A minibinder against the phage gp6-like head-tail connector protein

The starting design is a 76-residue minibinder that lays its β-sheet across a mostly helical face of the target, the phage gp6-like head-tail connector protein. Every complex described here is a computed model, and every outcome is a prediction drawn from it, not a measurement.

Target sequence: MMISIEDIRNNCRIDDDSEDDLLRIYLAAAQETVKQFTGRNWYENEVPDTDPTGMLYNSAVDMAMLLLTANWYKNREAVSAINSAWLPFGVGFLLQPYRIMWGDS

Starting binder sequence: SPKIIVKSAFREGDIVVVAFRIEGYDAIFIAVLYKGKIVLYIIRVKDLDLLEEVKRLVKEREDEIKKILEEVYKNN

The predicted pose of the binder on its target:
């Protein structure tokens, strides 16, 4: 359900594992972006009963993470400590339906 | 100086992830530490007129952010 490093490699057209350390950073950042943007925890297999707003990863969120990681990979040589202040247009569109509307957490 | 407010902090293996905001700014930041490398992203800024100021603040406080990441690494 959730994307893998191999999925990121394929999406970015990377032929080997020489940049996997960088891609792990990107994946971790993408997962946290999804969490912070939506206000929800995301799970691969089941949502714990203790988390009433949790959701399972799905294809829309997976695509959002692929867009994020591809964007960061494309700009990896020019990356400063600060990337774009806005999510790529497609990312916000994909994640918006899953945002919790009750808080600014 | 405005406080860094941690929203989420965890370690998964050797990767540390911290989401935070800075008091007084409507922005969310994500910092990742892995194998001594730190990458930071601004993932939300409601007021684009403040973007350059927010970038400057993060740059000024990079050492403080690094210490937060290292503390999470050590304590988890």
């Amino acid at each position: 359900m959730m994307i893998s490093i191999e999925d990121i490699r394929n999406n970015c057209r990377i032929d080997d594992d020489s940049e996997d350390d960088l891609l792990r950073i990107y994946l971790a950042a993408a997962q946290e972006t999804v969490k912070q943007f939506t206000g929800r925890n995301w799970y691969e297999n089941e949502v714990p009963d203790t988390d009433p707003t949790g959701m399972l990863y799905n294809s829309a969120v997976d695509m959002a993470m692929l867009l994020l990681t591809a964007n960061w990979y494309k700009n990896r040589e020019a990356v400063s400590a600060i990337n774009s202040a806005w999510l790529p247009f497609g990312v916000g569109f994909l994640l918006q339906p899953y945002r919790i509307m009750w808080g600014d957490s | 100086s405005p406080k860094i407010i941690v929203k989420s902090a965890f370690r998964e293996g050797d990767i540390v992830v911290v989401a935070f905001r800075i008091e007084g700014y409507d922005a969310i930041f994500i910092a990742v530490l892995y194998k001594g490398k730190i990458v930071l992203y601004i993932i939300r800024v409601k007021d684009l007129d403040l973007l350059e100021e927010v970038k400057r603040l993060v740059k000024e406080r990079e050492d403080e952010i690094k210490k937060i990441l290292e503390e999470v690494y050590k304590n988890n």

At the centre, binder Ile30, Val32 and Tyr41 cover a largely nonpolar patch made of target Ile25, Tyr26, Ala29, Thr33 and Trp72. On one side, binder Ser8 hydrogen-bonds to target Glu32 and Lys35; on the other, the binder's own Lys35 pairs with target Asp21. A binder helix leans against target Ile82, Ala85 and Trp86. Each variant is built on, and compared with, the best design so far, which we call the parent sequence.

The first variant makes Ala19→Val and Ile30→Leu on neighbouring binder strands. Ala19 lies against target Glu32 and Gln36, and Ile30 against Ala29, Glu32 and Thr33. By the score it is far inferior, and the model finds no reliable placement for the binder. Even these conservative changes may upset the fit of the sheet, though neither can be blamed alone.

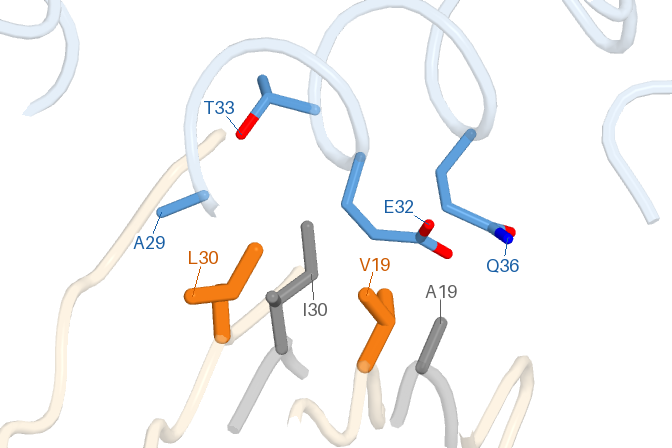
Ile30→Leu and Ala19→Val are shown with old side chains in gray, new ones in orange, and target Ala29, Glu32, Thr33 and Gln36 in blue. Here and below, any dashes link polar atoms that lie close in one sampled model; the description keeps to bonds found in a majority of the models.

Next, Ala19→Gln puts a longer, polar side chain opposite target Glu32 and Gln36, while Leu51→Thr shortens a helix residue resting on target Ala85. This variant is also far inferior. With no trustworthy complex to inspect, we cannot tell whether the trouble starts in the sheet or the helix.

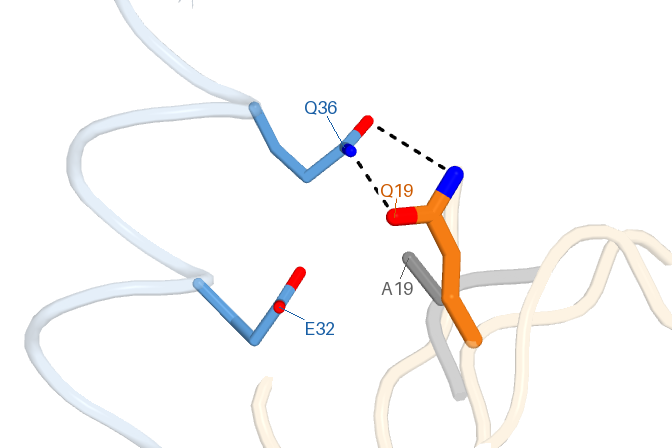
Ala19→Gln is shown with target Glu32 and Gln36.

Val32→Trp and Lys37→Val both alter residues touching target Ile25, with Val32 also meeting Ala29. The result is far inferior to the parent sequence, and the docking becomes uncertain. An indole may be too large for the space that valine fills, but its effect is not separated from the loss of the lysine.

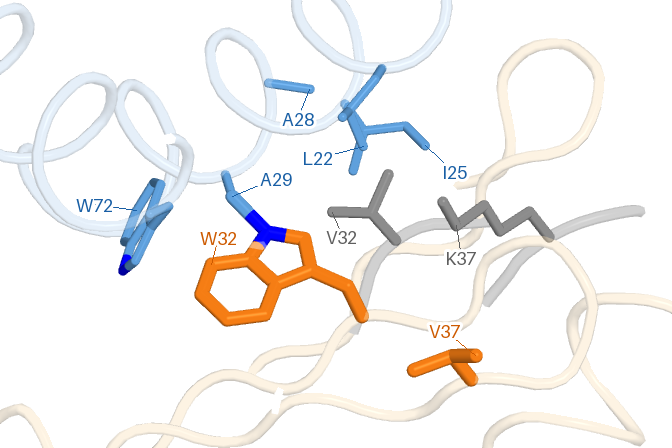
Val32→Trp and Lys37→Val appear near target Ile25, Ala28 and Ala29.

Phe10→Lys and Leu40→Arg add positive charge at the margins, where Phe10 grazes target Glu32 and Leu40 brushes target residues Ala81 to Asn83. This variant is inferior by the score. Arg40 settles on target Tyr26, Lys10 finds no lasting partner, and the binder shifts, giving up packing at target Ala29 and Asp21 while gaining some at Ile25, Ala28 and Ile82. The exchange appears unfavorable.

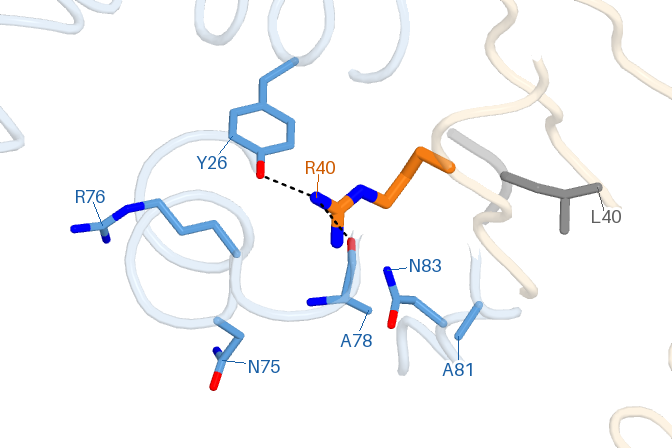
Leu40→Arg is drawn with target Tyr26, Ala81 and Asn83.

Phe10→Arg replaces the same ring near target Glu32, this time alongside Val39→Gln, at a fourth-strand position resting on target Ile25. The variant is far superior by the score and becomes the parent sequence. Arg10 forms a salt bridge with Glu32 and Gln39 stays on Ile25, although some packing elsewhere lapses. The charge pair is an attractive explanation, but the changes arrive together, and both are carried forward.

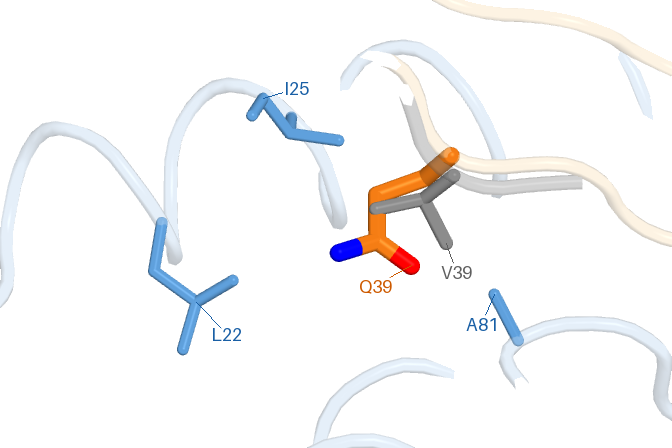
Val39→Gln is shown beside target Leu22, Ile25 and Ala81.

Tyr34→Phe removes the hydroxyl from a ring lying on target Asp21, Arg24 and Ile25, and Lys59→Arg alters a helix residue touching target Ile82. The score is essentially unchanged, so the parent sequence stays. Both new residues keep the old partners, suggesting that the hydroxyl adds little here.

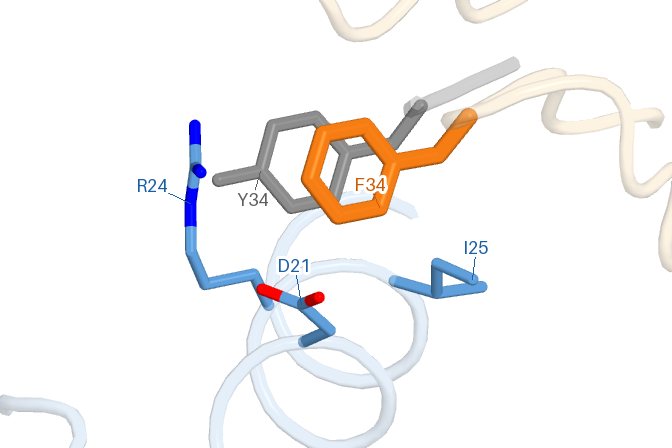
Tyr34→Phe faces target Asp21, Arg24 and Ile25.

On the first strand, Lys7→Tyr replaces a residue that just reaches target Gln36 and Ser105, and Arg10→Ile replaces the salt-bridge partner of target Glu32. The pair proves far inferior, leaving no dependable binding geometry. That fits an important role for Arg10, although the tyrosine could be harmful too.

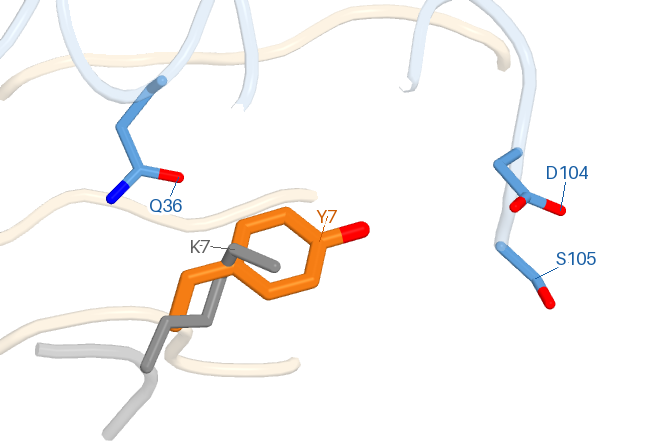
Lys7→Tyr appears with target Gln36, Asp104 and Ser105.

Lys7→Arg returns to that glancing contact with target Gln36, while Tyr41→Phe alters the ring seated on target Ala29 and Trp72. This variant is superior by the score, and both changes enter the parent sequence. Arg7 lies along Gln36 and hydrogen-bonds to it; Phe41 keeps its neighbours and adds target Ile25 and Tyr26. Without a hydroxyl to accommodate, the ring may settle more fully into this hydrophobic patch, though either change could supply the gain.

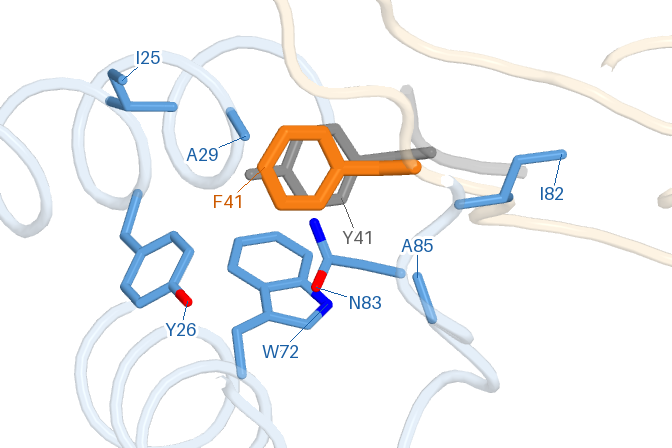
Tyr41→Phe is shown among target Ile25, Tyr26, Ala29 and Trp72.

Arg7→Lys then reverts the residue bonded to target Gln36, together with Leu40→Arg, where the leucine now rests on target Ile82. The variant is level with the parent sequence and is not kept. Lys7 touches Gln36 without the hydrogen bond, Arg40 only skims target Ser80, and binder Ser8 loses its bond to target Lys35. Arginine at position 7 therefore seems dispensable.

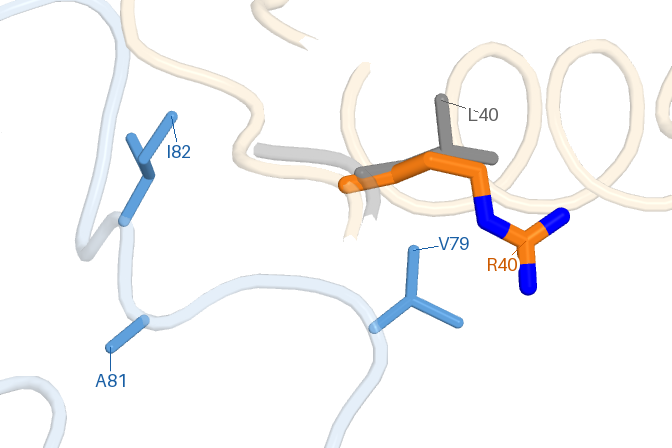
Leu40→Arg is drawn near target Val79, Ala81 and Ile82.

Another variant combines Arg7→Lys with Ala19→Val, both at positions contacting target Gln36, with Ala19 also against Glu32. The score hardly moves. Val19 keeps the alanine's partners and Lys7 disengages. The binder shifts, trading its Ser8 hydrogen bonds for new ones from its Gln39 to target Ser80 and the backbone of Glu77 and Ala78. Valine can evidently be accommodated here, so the first variant's collapse may reflect Leu30 or the earlier background.

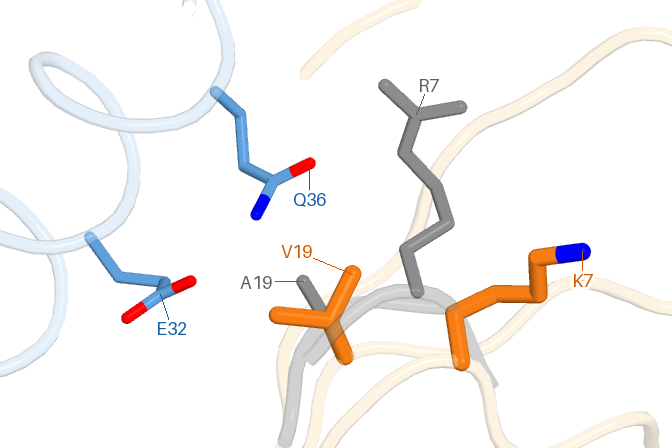
Ala19→Val and Arg7→Lys are shown with target Glu32 and Gln36.

Ile5→Glu changes a residue with no regular target partner, and Leu40→Arg again replaces the leucine on target Ile82. By the score, the two sequences are comparable. Glu5 stays unengaged, while Arg40 contacts Ile82 and makes main-chain hydrogen bonds with target Ala81 and Asn83. Such bonds need no particular side chain, and the loss of the binder Ser8 bond to target Lys35 may offset them.

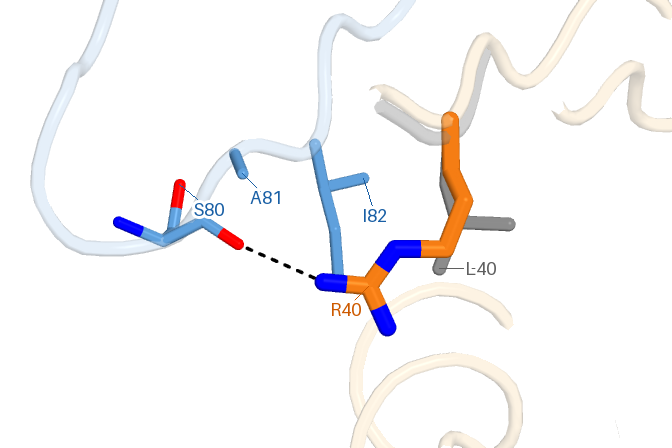
Leu40→Arg appears beside target Ser80, Ala81 and Ile82.

Tyr34→Leu and Gln39→Met act around target Ile25, which both old residues touch; the tyrosine also covers target Asp21 and Arg24. The outcome is neither superior nor inferior. Leu34 retains those contacts and Met39 spreads onto target Leu22 and Tyr26. Target Arg24 gains a salt bridge with binder Asp14 but also comes close to binder Lys35, so gains and repulsion may cancel.

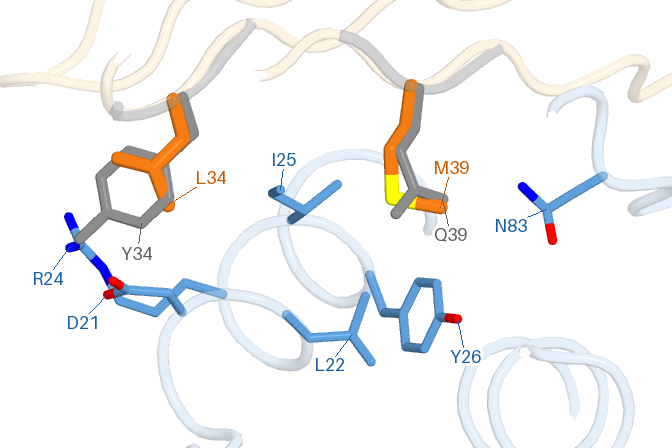
Tyr34→Leu and Gln39→Met are drawn with target Asp21, Leu22, Arg24, Ile25 and Tyr26.

Phe41→Tyr restores the hydroxyl to the ring on target Ile25, Tyr26, Ala29 and Trp72, and Val58→Ile enlarges a helix residue at the fringe of target Ile82. This one is inferior by the score. Tyr41 loses Ile25, and Ile58 makes no consistent contact. Poorer seating of the ring is a plausible cause, although position 58 may contribute.

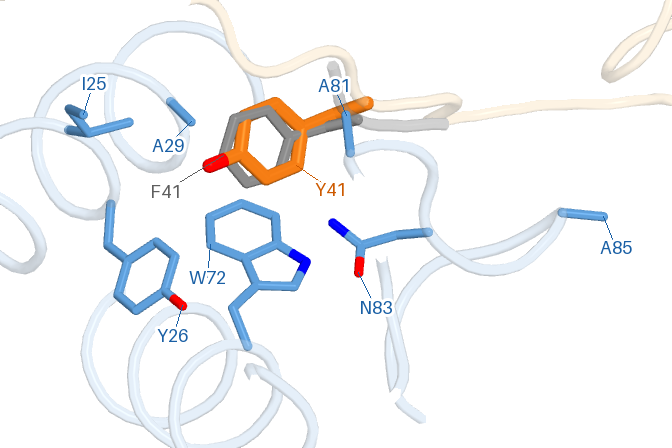
Phe41→Tyr is shown with target Ile25, Tyr26, Ala29 and Trp72.

The same Phe41→Tyr change in that patch is next paired with Leu51→Ala, trimming a residue that now lies on target Trp86. Again the variant is inferior. Ala51 still touches Trp86, Tyr41 exchanges target Ile25 for Asn83, and binder Ser8 lets go of target Lys35. A similar setback with a different companion change strengthens the inference that this site prefers phenylalanine to tyrosine.

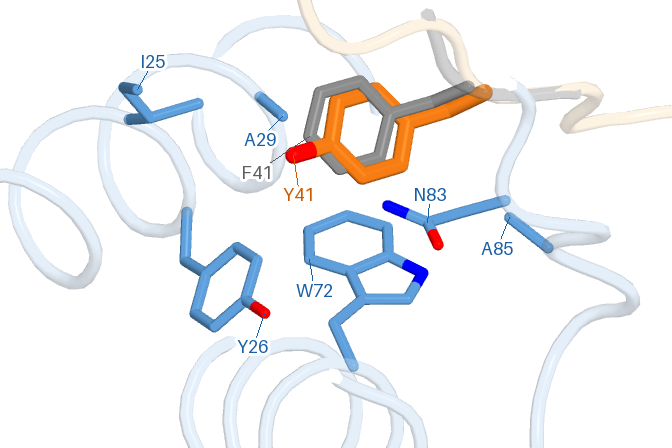
Phe41→Tyr appears among target Ile25, Tyr26, Trp72 and Asn83.

Ala19→Tyr and Leu48→Trp introduce large rings where alanine meets target Glu32 and Gln36 and leucine meets target Trp86. The variant scores on a par with the parent sequence. Tyr19 keeps the same partners, while Trp48 lies on target Ile82, Asn83 and Ser84. The binder repositions, losing first-strand hydrogen bonds and gaining others through its Gln39, so it seems to absorb the bulk by moving.

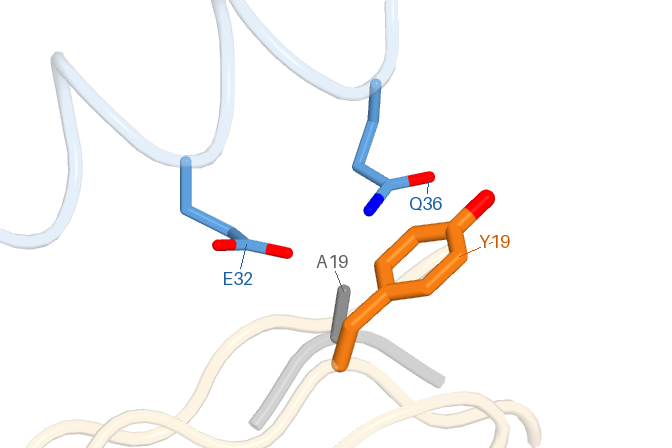
Ala19→Tyr is drawn beside target Glu32 and Gln36.

Ile30→Arg puts a charge on the residue covering target Ala29, Glu32 and Thr33, and Lys59→Ala shortens one that now scarcely reaches target Ile82. By the score, this is far inferior. Arg30 does form a salt bridge with Glu32, and Ala59 remains marginal, but the binder slides and its Arg7 and Ser8 lose their hydrogen bonds. A charge pair probably cannot repay the disruption of this central nonpolar contact.

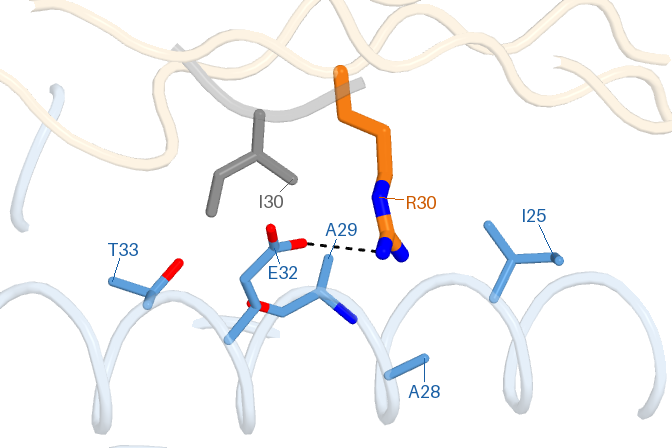
Ile30→Arg is shown with target Ala29, Glu32 and Thr33.

Leu40→Tyr and Leu51→Tyr replace the leucines against target Ile82 and Trp86, respectively. The score stays about where it was. Tyr40 keeps Ile82 and pairs through its backbone with target Ala81 and Asn83, while Tyr51 moves to target Ala85. Binder Ile30 comes off target Ala29, perhaps balancing what is gained at the edge.

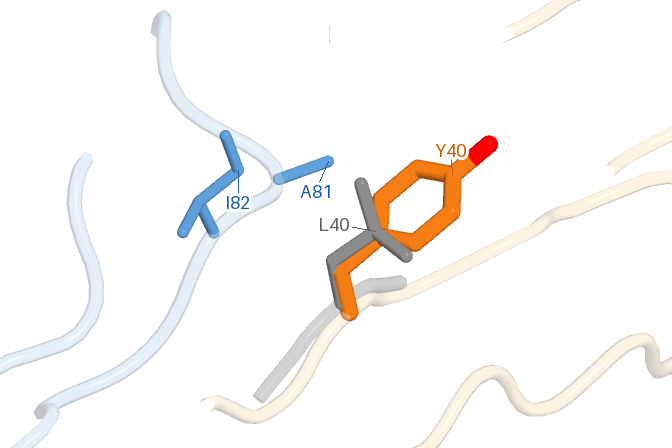
Leu40→Tyr appears next to target Ala81 and Ile82.

Ile30→Trp and Phe41→Leu redistribute bulk, enlarging the residue on target Ala29, Glu32 and Thr33 and shrinking the one on target Ile25, Tyr26, Ala29 and Trp72. The variant roughly ties with the parent sequence. Trp30 covers target Ala28, Ala29 and Glu32, and Leu41 retains Tyr26 and Trp72. As the binder shifts, its first strand loses hydrogen bonds while its Ile15 gains target Asp21, Leu22 and Ile25. A different hydrophobic arrangement apparently serves about as well.

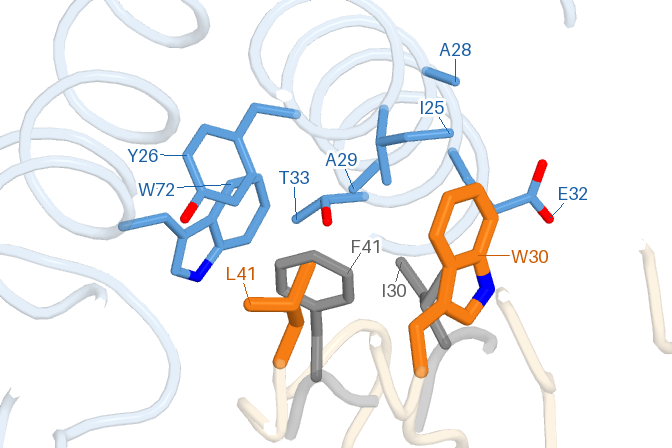
Phe41→Leu and Ile30→Trp are drawn with target Tyr26, Ala28, Ala29, Glu32 and Trp72.

The best design overall carries Lys7→Arg, Phe10→Arg, Val39→Gln and Tyr41→Phe. It is far superior to the start by the score, and its interface is predicted with confidence.

Final binder sequence: SPKIIVRSARREGDIVVVAFRIEGYDAIFIAVLYKGKIQLFIIRVKDLDLLEEVKRLVKEREDEIKKILEEVYKNN

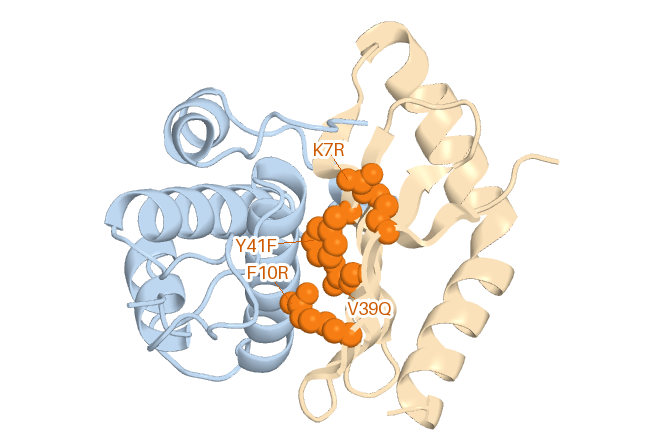
The whole final complex is shown with the target in pale blue, the binder in pale orange, and side chains that differ from the start as orange spheres.

For this target, the predictions favor a hydrophobic sheet face with a polar rim. Binder Ile30, Val32 and Phe41 carry the centre, over target Ile25, Tyr26, Ala29, Thr33 and Trp72, with nonpolar side chains preferred and phenylalanine apparently better than tyrosine at 41. At the rim, they favor Arg10 opposite target Glu32, a gain seen together with Gln39 on target Ile25. Binder Ser8 and Lys35 supply further polar contacts, while Leu40, Ile42, Leu48 and Leu51 cover target Ile82 and Trp86.

Binder positions 7, 19, 34, 39, 40, 48 and 51 accept some substitutions in the improved backgrounds, but extra contacts there do not by themselves improve predicted binding. The changes to avoid, each judged alongside a second change, are arginine or leucine at 30, tryptophan at 32, glutamine at 19, a restored hydroxyl at 41, and removal of the arginine that pairs with target Glu32.